# Editing a nanobody against 5-carboxymethyl-2-hydroxymuconate isomerase

The target was 5-carboxymethyl-2-hydroxymuconate isomerase from Gammaproteobacteria: MPHCILEYSQNLEQEVPPVDILEAIKGACIASAIFSVEDIKLRSVPYKSFITGGQEDAFIHVTLRMLSGRTCEQKKRLSHLVLESLTKFSLKDVSFSVEVCDMDRDTYAKKVIHSE

The starting nanobody, numbered sequentially along its chain, was: EVQLLESGGGEVQPGGSLRLSCAASGFTISDSGTSWYRQAPGKQREWVSHISKRGALWYAESVKGRFTISRDNAKNTLYLQMSSLRAEDTAVYYCARPYNDMYYDETVWGQGTLVTVKP

In silico complex, binder last:
Amino acid sequence: MPHCILEYSQNLEQEVPPVDILEAIKGACIASAIFSVEDIKLRSVPYKSFITGGQEDAFIHVTLRMLSGRTCEQKKRLSHLVLESLTKFSLKDVSFSVEVCDMDRDTYAKKVIHSE
Amino acid sequence: EVQLLESGGGEVQPGGSLRLSCAASGFTISDSGTSWYRQAPGKQREWVSHISKRGALWYAESVKGRFTISRDNAKNTLYLQMSSLRAEDTAVYYCARPYNDMYYDETVWGQGTLVTVKP
């Protein structure tokens, strides 16, 4: 299970469709080999108003929320894979960041309902 | 103990075919998603294909139309049918049971089987 949340400055929509960024994040999660493909959930949130804190005109921040139990090395590799996947878009003056967060396994609940 | 054991690797000419097998023990293969990965010399391990618990199939773009993932639940075995093989398919192939939401498990890896495509 990861919940992958793409936060980005809305001005980037003129440069790259957000769904393409989500697909890149999904590919990185698959490459990490610490998730089942069908468990990877992704969504995006644009920010109309933002401040980057530096000279950048835009930002992309990815939060990967997953159940606890992966090692620090596995999580570090995941964050680097995701970061690499983001830089392949020929974007200029963008702040990229990725964080990996453990969720409490004992308090998480999930159910998937499939139509017959 | 959960274990995965690959077999079926070997040398093949370009355009040839091979079928890889992955025998699973310590769990029922139909209760979990399972994957194939490969690693060429000097390269990072890359994902090849995945079959979900419910039987949905996924392929990396580089192998679509040439590779077919399947499983035989009675034999508790995962397969990868490879056809139209190319030099760039040369790698050690690993099967894996990735972590999933229902279990507190690590990803389980097989030992790997070597596939060599010789011109």
């Amino acid at each position: 299970m990861p919940h992958c949340i793409l936060e980005y400055s809305q001005n980037l929509e003129q440069e790259v469709p957000p769904v393409d960024i989500l697909e890149a994040i999904k590919g990185a999660c698959i490459a990490s080999a610490i998730f089942s493909v069908e468990d990877i959930k992704l969504r995006s949130v644009p920010y109309k108003s933002f401040i980057t804190g530096g000279q950048e005109d835009a930002f992309i921040h990815v939060t990967l929320r997953m159940l606890s139990g992966r090692t620090c090395e596995q999580k570090k590799r995941l964050s680097h894979l995701v970061l690499e996947s983001l830089t392949k878009f020929s974007l200029k003056d963008v702040s990229f960041s990725v964080e990996v967060c453990d969720m409490d396994r004992d308090t998480y609940a999930k159910k998937v309902i499939h139509s017959e | 103990e959960v274990q995965l054991l690959e077999s079926g690797g070997g040398e093949v000419q370009p355009g040839g075919s091979l079928r890889l097998s992955c025998a699973a023990s310590g769990f029922t293969i139909s209760d979990s998603g399972t994957s194939w990965y490969r690693q060429a010399p000097g390269k990072q391990r890359e994902w090849v294909s995945h079959i979900s618990k419910r039987g949905a199939l996924w392929y990396a773009e580089s192998v679509k139309g040439r590779f077919t993932i399947s499983r035989d639940n009675a034999k508790n075995t995962l397969y990868l049918q490879m056809s139209s093989l190319r030099a760039e398919d040369t790698a050690v192939y690993y099967c894996a049971r990735p972590y999933n939401d229902m279990y507190y498990d690590e990803t389980v890896w097989g030992q790997g089987t070597l596939v060599t495509v010789k011109p």

All structures and outcomes here were computed, and none was confirmed by experiment.

## CDR3 position 101 and CDR1

The first variant carried D101→T in CDR3 and was predicted to perform far worse than the starting design. D101 had formed a salt bridge with target K110, rested against target M1 and hydrogen-bonded to its backbone, despite lying near the like-charged target D39. The threonine variant could not be placed reliably, so the lost charge was only a possible cause. The starting design remained the current lead.

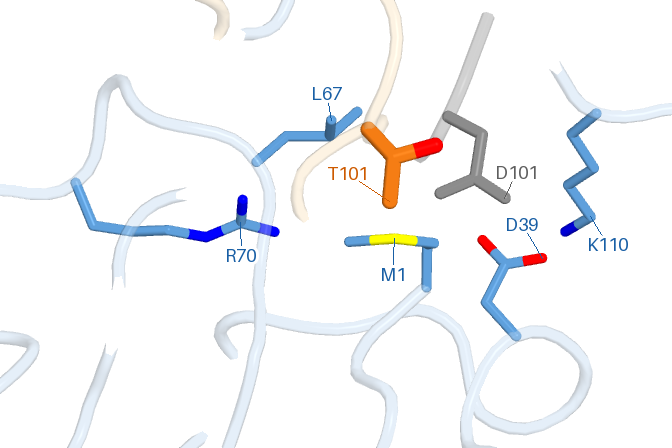
D101→T near target M1, D39 and K110, with the old side chain gray, the new one orange and target residues blue. In every panel, a dashed line is a polar contact in that particular model; the text follows the consensus of the predictions, so the two can differ.

With D101→E, the modelled complex appeared about as stable as the current lead. Glutamate preserved the charge and the links to target M1 and K110, and also reached target L67 and R105. The added contacts brought no clear advantage, and aspartate stayed.

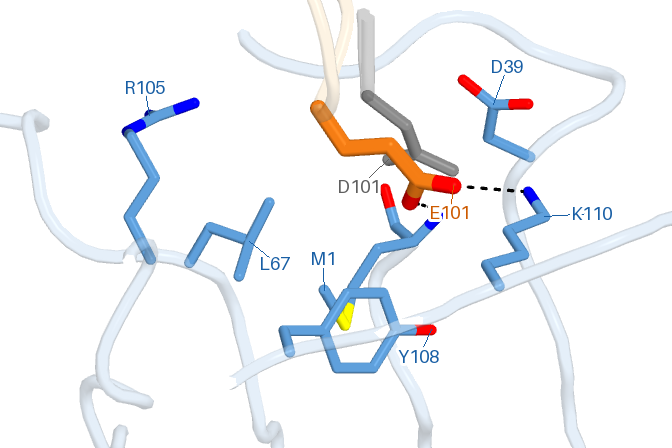
D101→E with target M1, L67, R105 and K110.

For G33→S in CDR1, the binding prediction was favorable. Glycine had only grazed target E38, whereas serine hydrogen-bonded to it. A small hydroxyl group can engage a carboxylate while demanding little room, which probably explained the gain. This variant became the current lead.

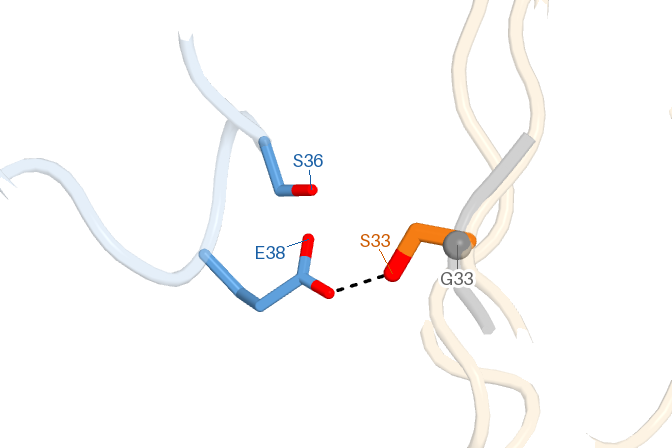
G33→S beside target S36 and E38.

The D101→K variant was predicted to fall far short of the current lead. Lysine kept the contact with target L67 and a backbone hydrogen bond to target R105, but lost target M1 and brought a positive charge close to target K110. Repulsion likely added to the cost of removing the acid.

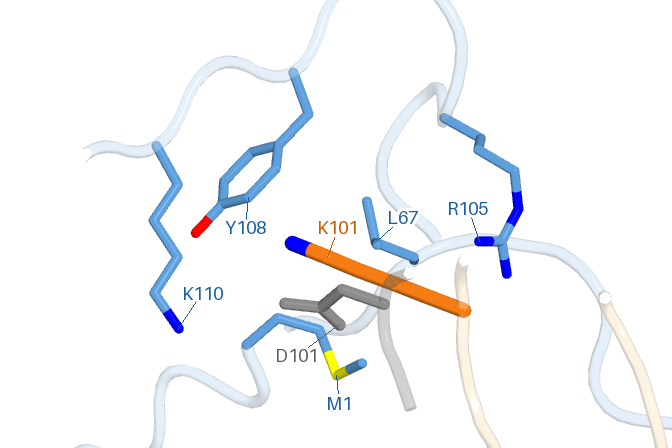
D101→K with target M1, L67, R105 and K110.

## CDR2 and target residues 36 to 38

Carrying H50→W in CDR2, the modelled complex appeared far less stable than the current lead. Histidine had lain against target S36 and V37 while hydrogen-bonding to target E38. No dependable pose emerged with tryptophan, whose double ring may have been too large for that space.

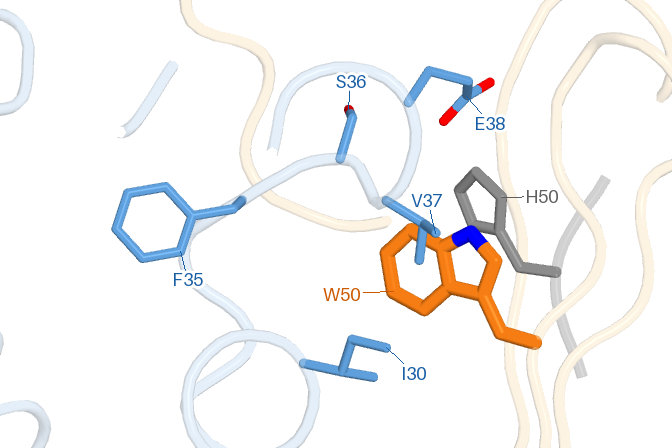
H50→W near target S36, V37 and E38.

For nearby S52→Y, the binding prediction was strongly unfavorable. Serine had sat directly against target E38. The tyrosine variant's placement was uncertain, but crowding was a plausible result of putting an aromatic ring where a very short side chain already touched the target.

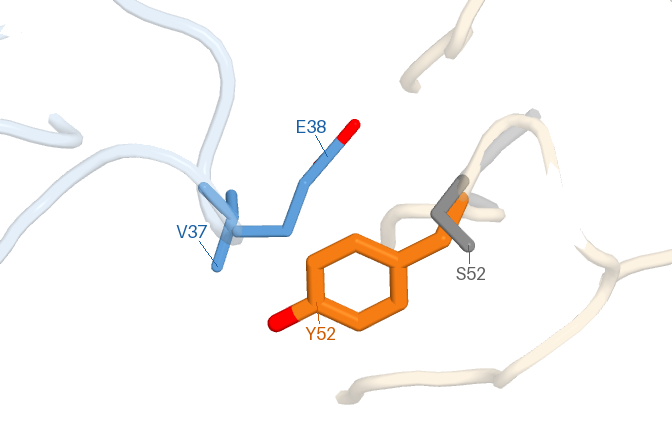
S52→Y laid onto the earlier design's pose, with target V37 and E38.

## CDR3 positions 98 to 101 and CDR2 position 50

With D101→A, the binder was predicted to underperform the current lead. Alanine retained the contacts with target L67 and R105 but gave up both packing and hydrogen bonding with target M1. Binder M102 gained a contact with target L67, apparently too little to replace the carboxylate.

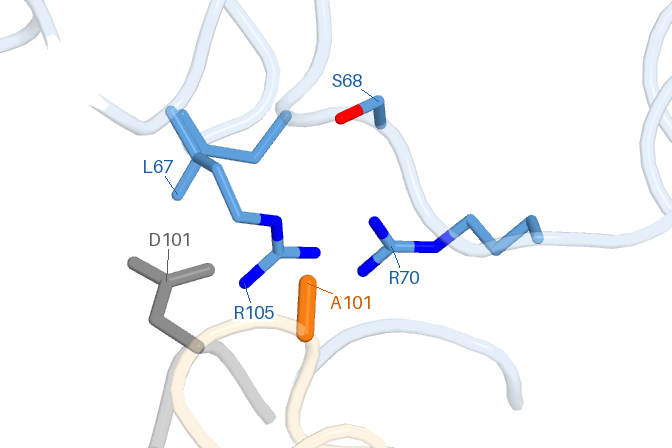
D101→A near target L67, R70 and R105, with the old binder laid onto the new pose.

The complex carrying P98→G in CDR3 was computed to be less stable than the current lead. Proline had leaned on target S36, while glycine made no consistent contact. Some neighbors gained interactions, but binder H50 lost its packing against target S36 and binder Y99 its hydrogen bond to target R105. Removing the ring probably cost both contact surface and loop rigidity.

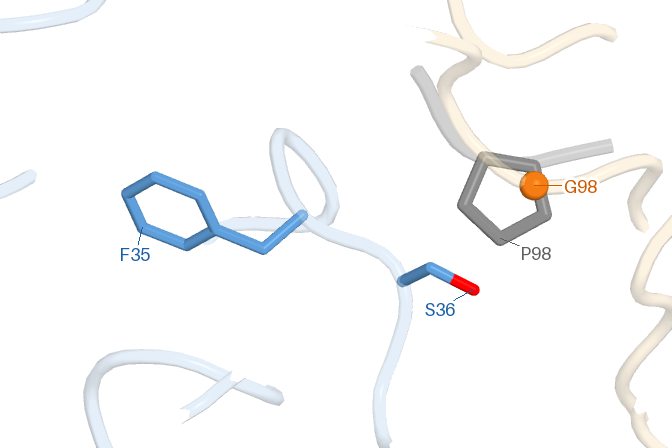
P98→G beside target F35 and S36.

The predicted verdict on D101→Q was unfavorable. Glutamine still touched target M1 and L67 but lost the hydrogen bond to the M1 backbone. It is nearly the size of glutamate, which had been tolerated in the starting design, so the comparison pointed to negative charge as the useful property.

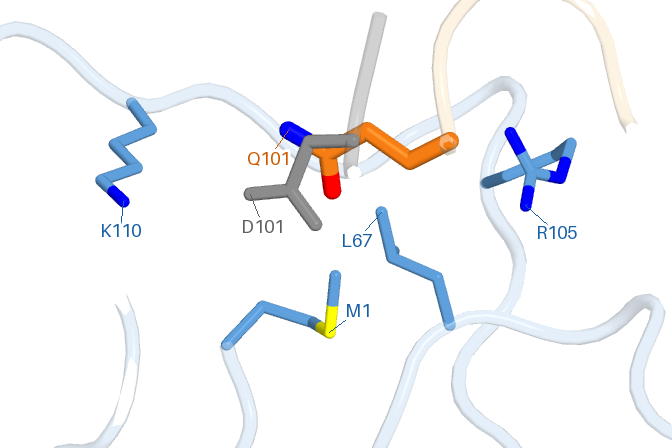
D101→Q with target M1, L67, R105 and K110.

The H50→Y variant was predicted to perform far below the current lead, and its pose was too uncertain to interpret. Tyrosine can donate a hydrogen bond, as histidine had to target E38, but it is longer. Together with the tryptophan result, this suggested a tight size limit beside target S36 and V37.

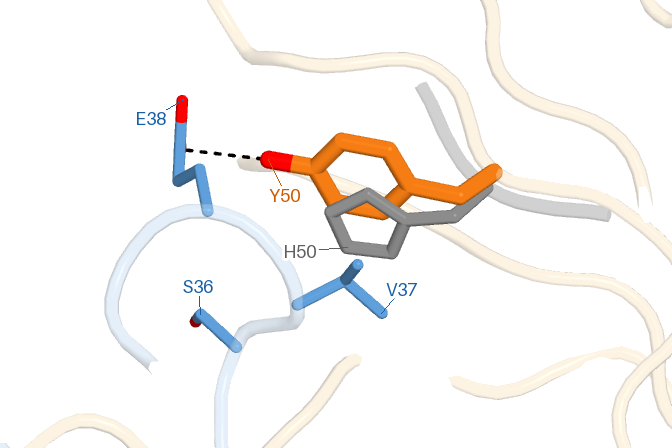
H50→Y facing target S36, V37 and E38.

With Y99→W in CDR3, the modelled complex appeared more stable than the current lead. Tryptophan gave up tyrosine's hydrogen bond to target R105, kept the packing against target I34 and R70, and added target G69. Meanwhile, binder D101 formed a salt bridge with target R105. A more hydrophobic side chain may have suited this patch, and the edit was carried forward alongside G33→S.

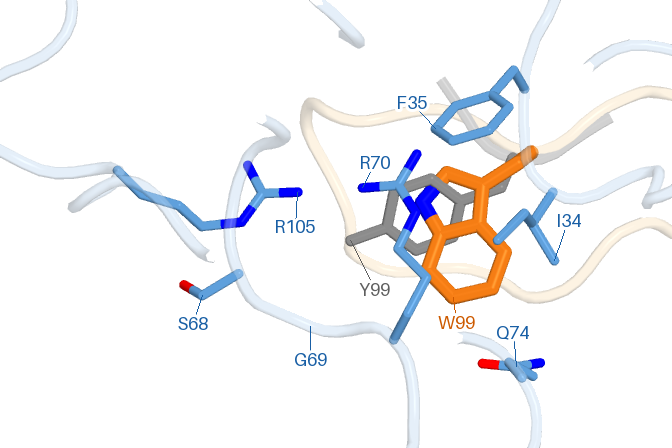
Y99→W among target I34, G69, R70 and R105.

For W99→L, the binding prediction was neutral. Leucine held on to target I34 and R70, lost target G69 and made backbone hydrogen bonds with target S36. Binder D101 traded its salt bridges with target R70 and R105 for one with target K110. Neither an aromatic ring nor that particular pairing of charges therefore seemed essential. Tryptophan was retained.

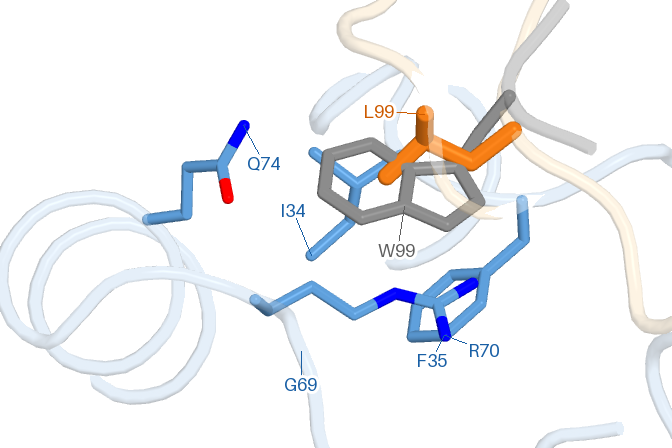
W99→L with target I34, G69 and R70.

When D101→T was assessed again, now with binder S33 and W99 present, the variant was predicted to trail the current lead by a wide margin. Threonine kept the contact with target L67 and the backbone hydrogen bond to target R105. It lost the hydrogen bond to target M1 and the salt bridges with target R70 and R105, supporting the case for an acid. Its branched shape might explain why it cost more than alanine or glutamine had.

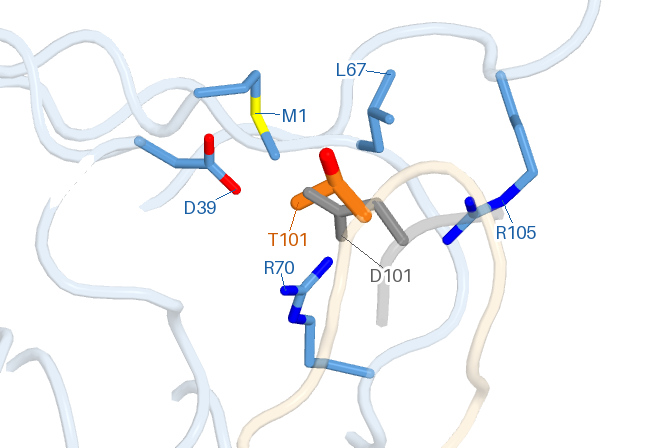
D101→T with target M1, L67, R70 and R105.

## CDR1 and the far end of CDR3

Carrying S33→K, the modelled complex appeared far less stable than the current lead. Lysine replaced serine's hydrogen bond with salt bridges to target E38 and D39, and pressed against target S36. These attractive contacts did not explain the result. Fitting a long side chain here and stripping water from its charge may have cost more than the bridges returned.

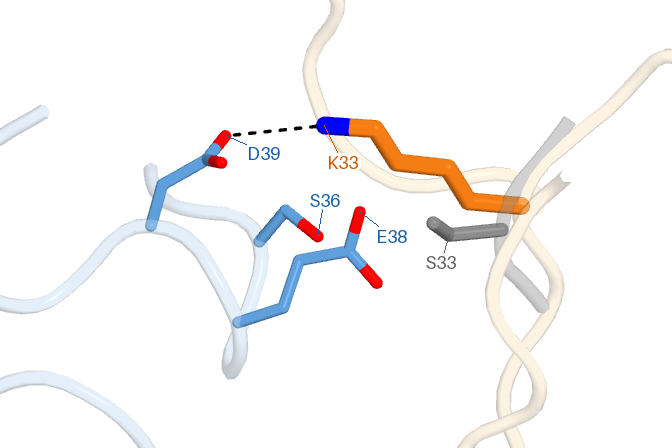
S33→K beside target S36, E38 and D39.

For T107→N in CDR3, the predicted effect on binding was unfavorable. Both residues hydrogen-bonded to the backbone of target A33, so the local contact offered no explanation. Farther along the loop, binder D101 exchanged its contacts with target L67 and R70 for ones with target D39 and K110, hinting at an indirect effect on loop shape.

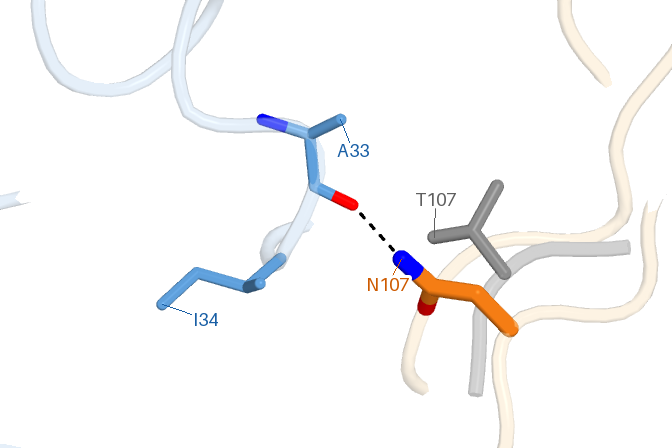
T107→N next to target A33 and I34.

With Y104→I in CDR3, the binder was predicted to perform like the current lead. Either side chain rested against target R105, suggesting that nonpolar bulk sufficed. Binder S33 also gained a hydrogen bond to target S36, but the edit was not kept.

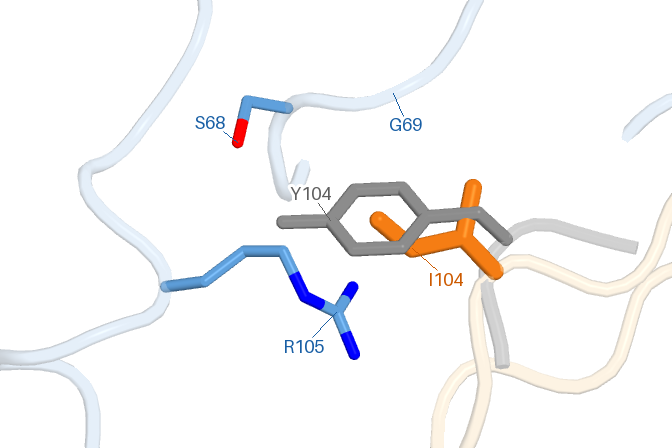
Y104→I near target S68, G69 and R105.

## The base of CDR3 and the edge of CDR2

The complex carrying P98→F was computed to be more stable than the current lead. Proline had touched only target S36, while phenylalanine also covered target A33 and F35. Binder S33 and H50 gained hydrogen bonds to target S36, although binder W99 lost its packing against target I34, G69 and R70. Better coverage of a nonpolar patch, along with the new bonds, plausibly outweighed that loss. This variant became the current lead.

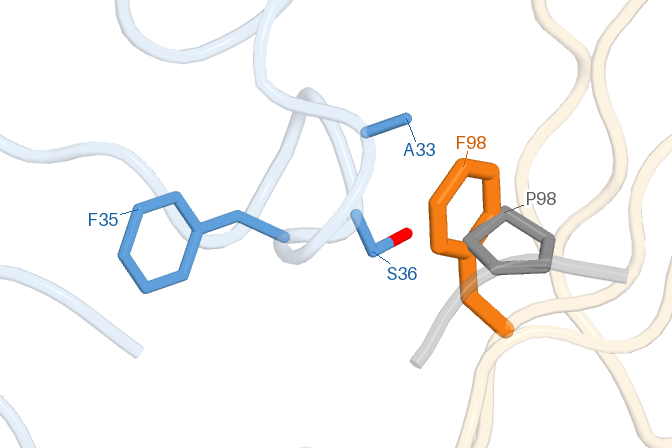
P98→F with target A33, F35 and S36.

For A56→R in CDR2, the binding prediction was neutral. Neither residue made a lasting contact with the target, so the added charge apparently had no partner. Alanine stayed.

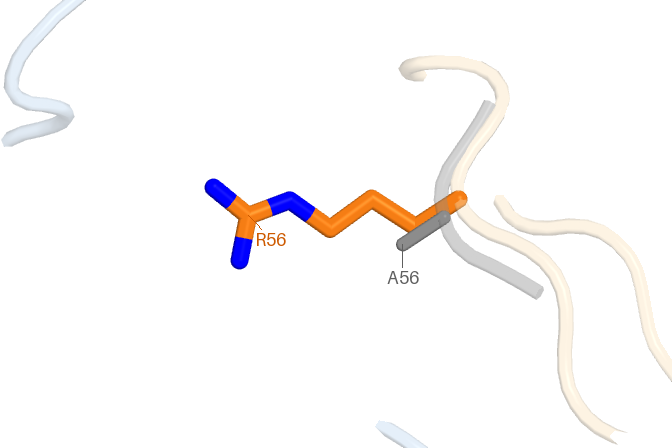
A56→R, with no target residue close enough to be drawn.

## What the target wanted from a binder

The best design combined G33→S, P98→F and Y99→W, and was predicted to bind far better than the start, with a confidently modelled interface. Its sequence was: EVQLLESGGGEVQPGGSLRLSCAASGFTISDSSTSWYRQAPGKQREWVSHISKRGALWYAESVKGRFTISRDNAKNTLYLQMSSLRAEDTAVYYCARFWNDMYYDETVWGQGTLVTVKP

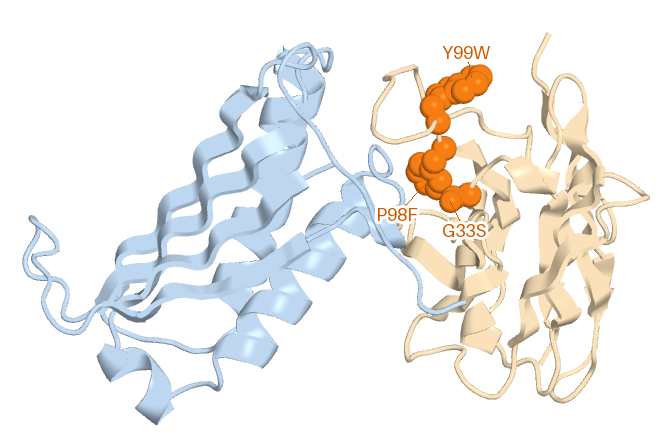
The final complex, with the target pale blue, the binder pale orange and side chains that differ from the start as orange spheres.

The predictions favored compact polar residues around target S36 to E38: serine at binder positions 33 and 52, and histidine at 50. Beside them, phenylalanine at 98 covered target A33 and F35. Binder position 101 called for an acid, either aspartate or glutamate, whose partner shifted among target R70, R105 and K110. Threonine was preferred to asparagine at binder position 107. Framework residues Y37, W47 and W109 also contacted the target around its I30 and A33, though they were never varied.

Other binder positions were more forgiving. Tryptophan or leucine served at 99, although both were assessed before P98→F, after which that position lost its contacts. Tyrosine or isoleucine served at 104, and alanine or arginine at 56.

The predictions argued against larger aromatic rings at binder positions 50 and 52, glycine at 98, and neutral or positive residues at 101. They also disfavored lysine at 33, even though it faced a pair of target acids.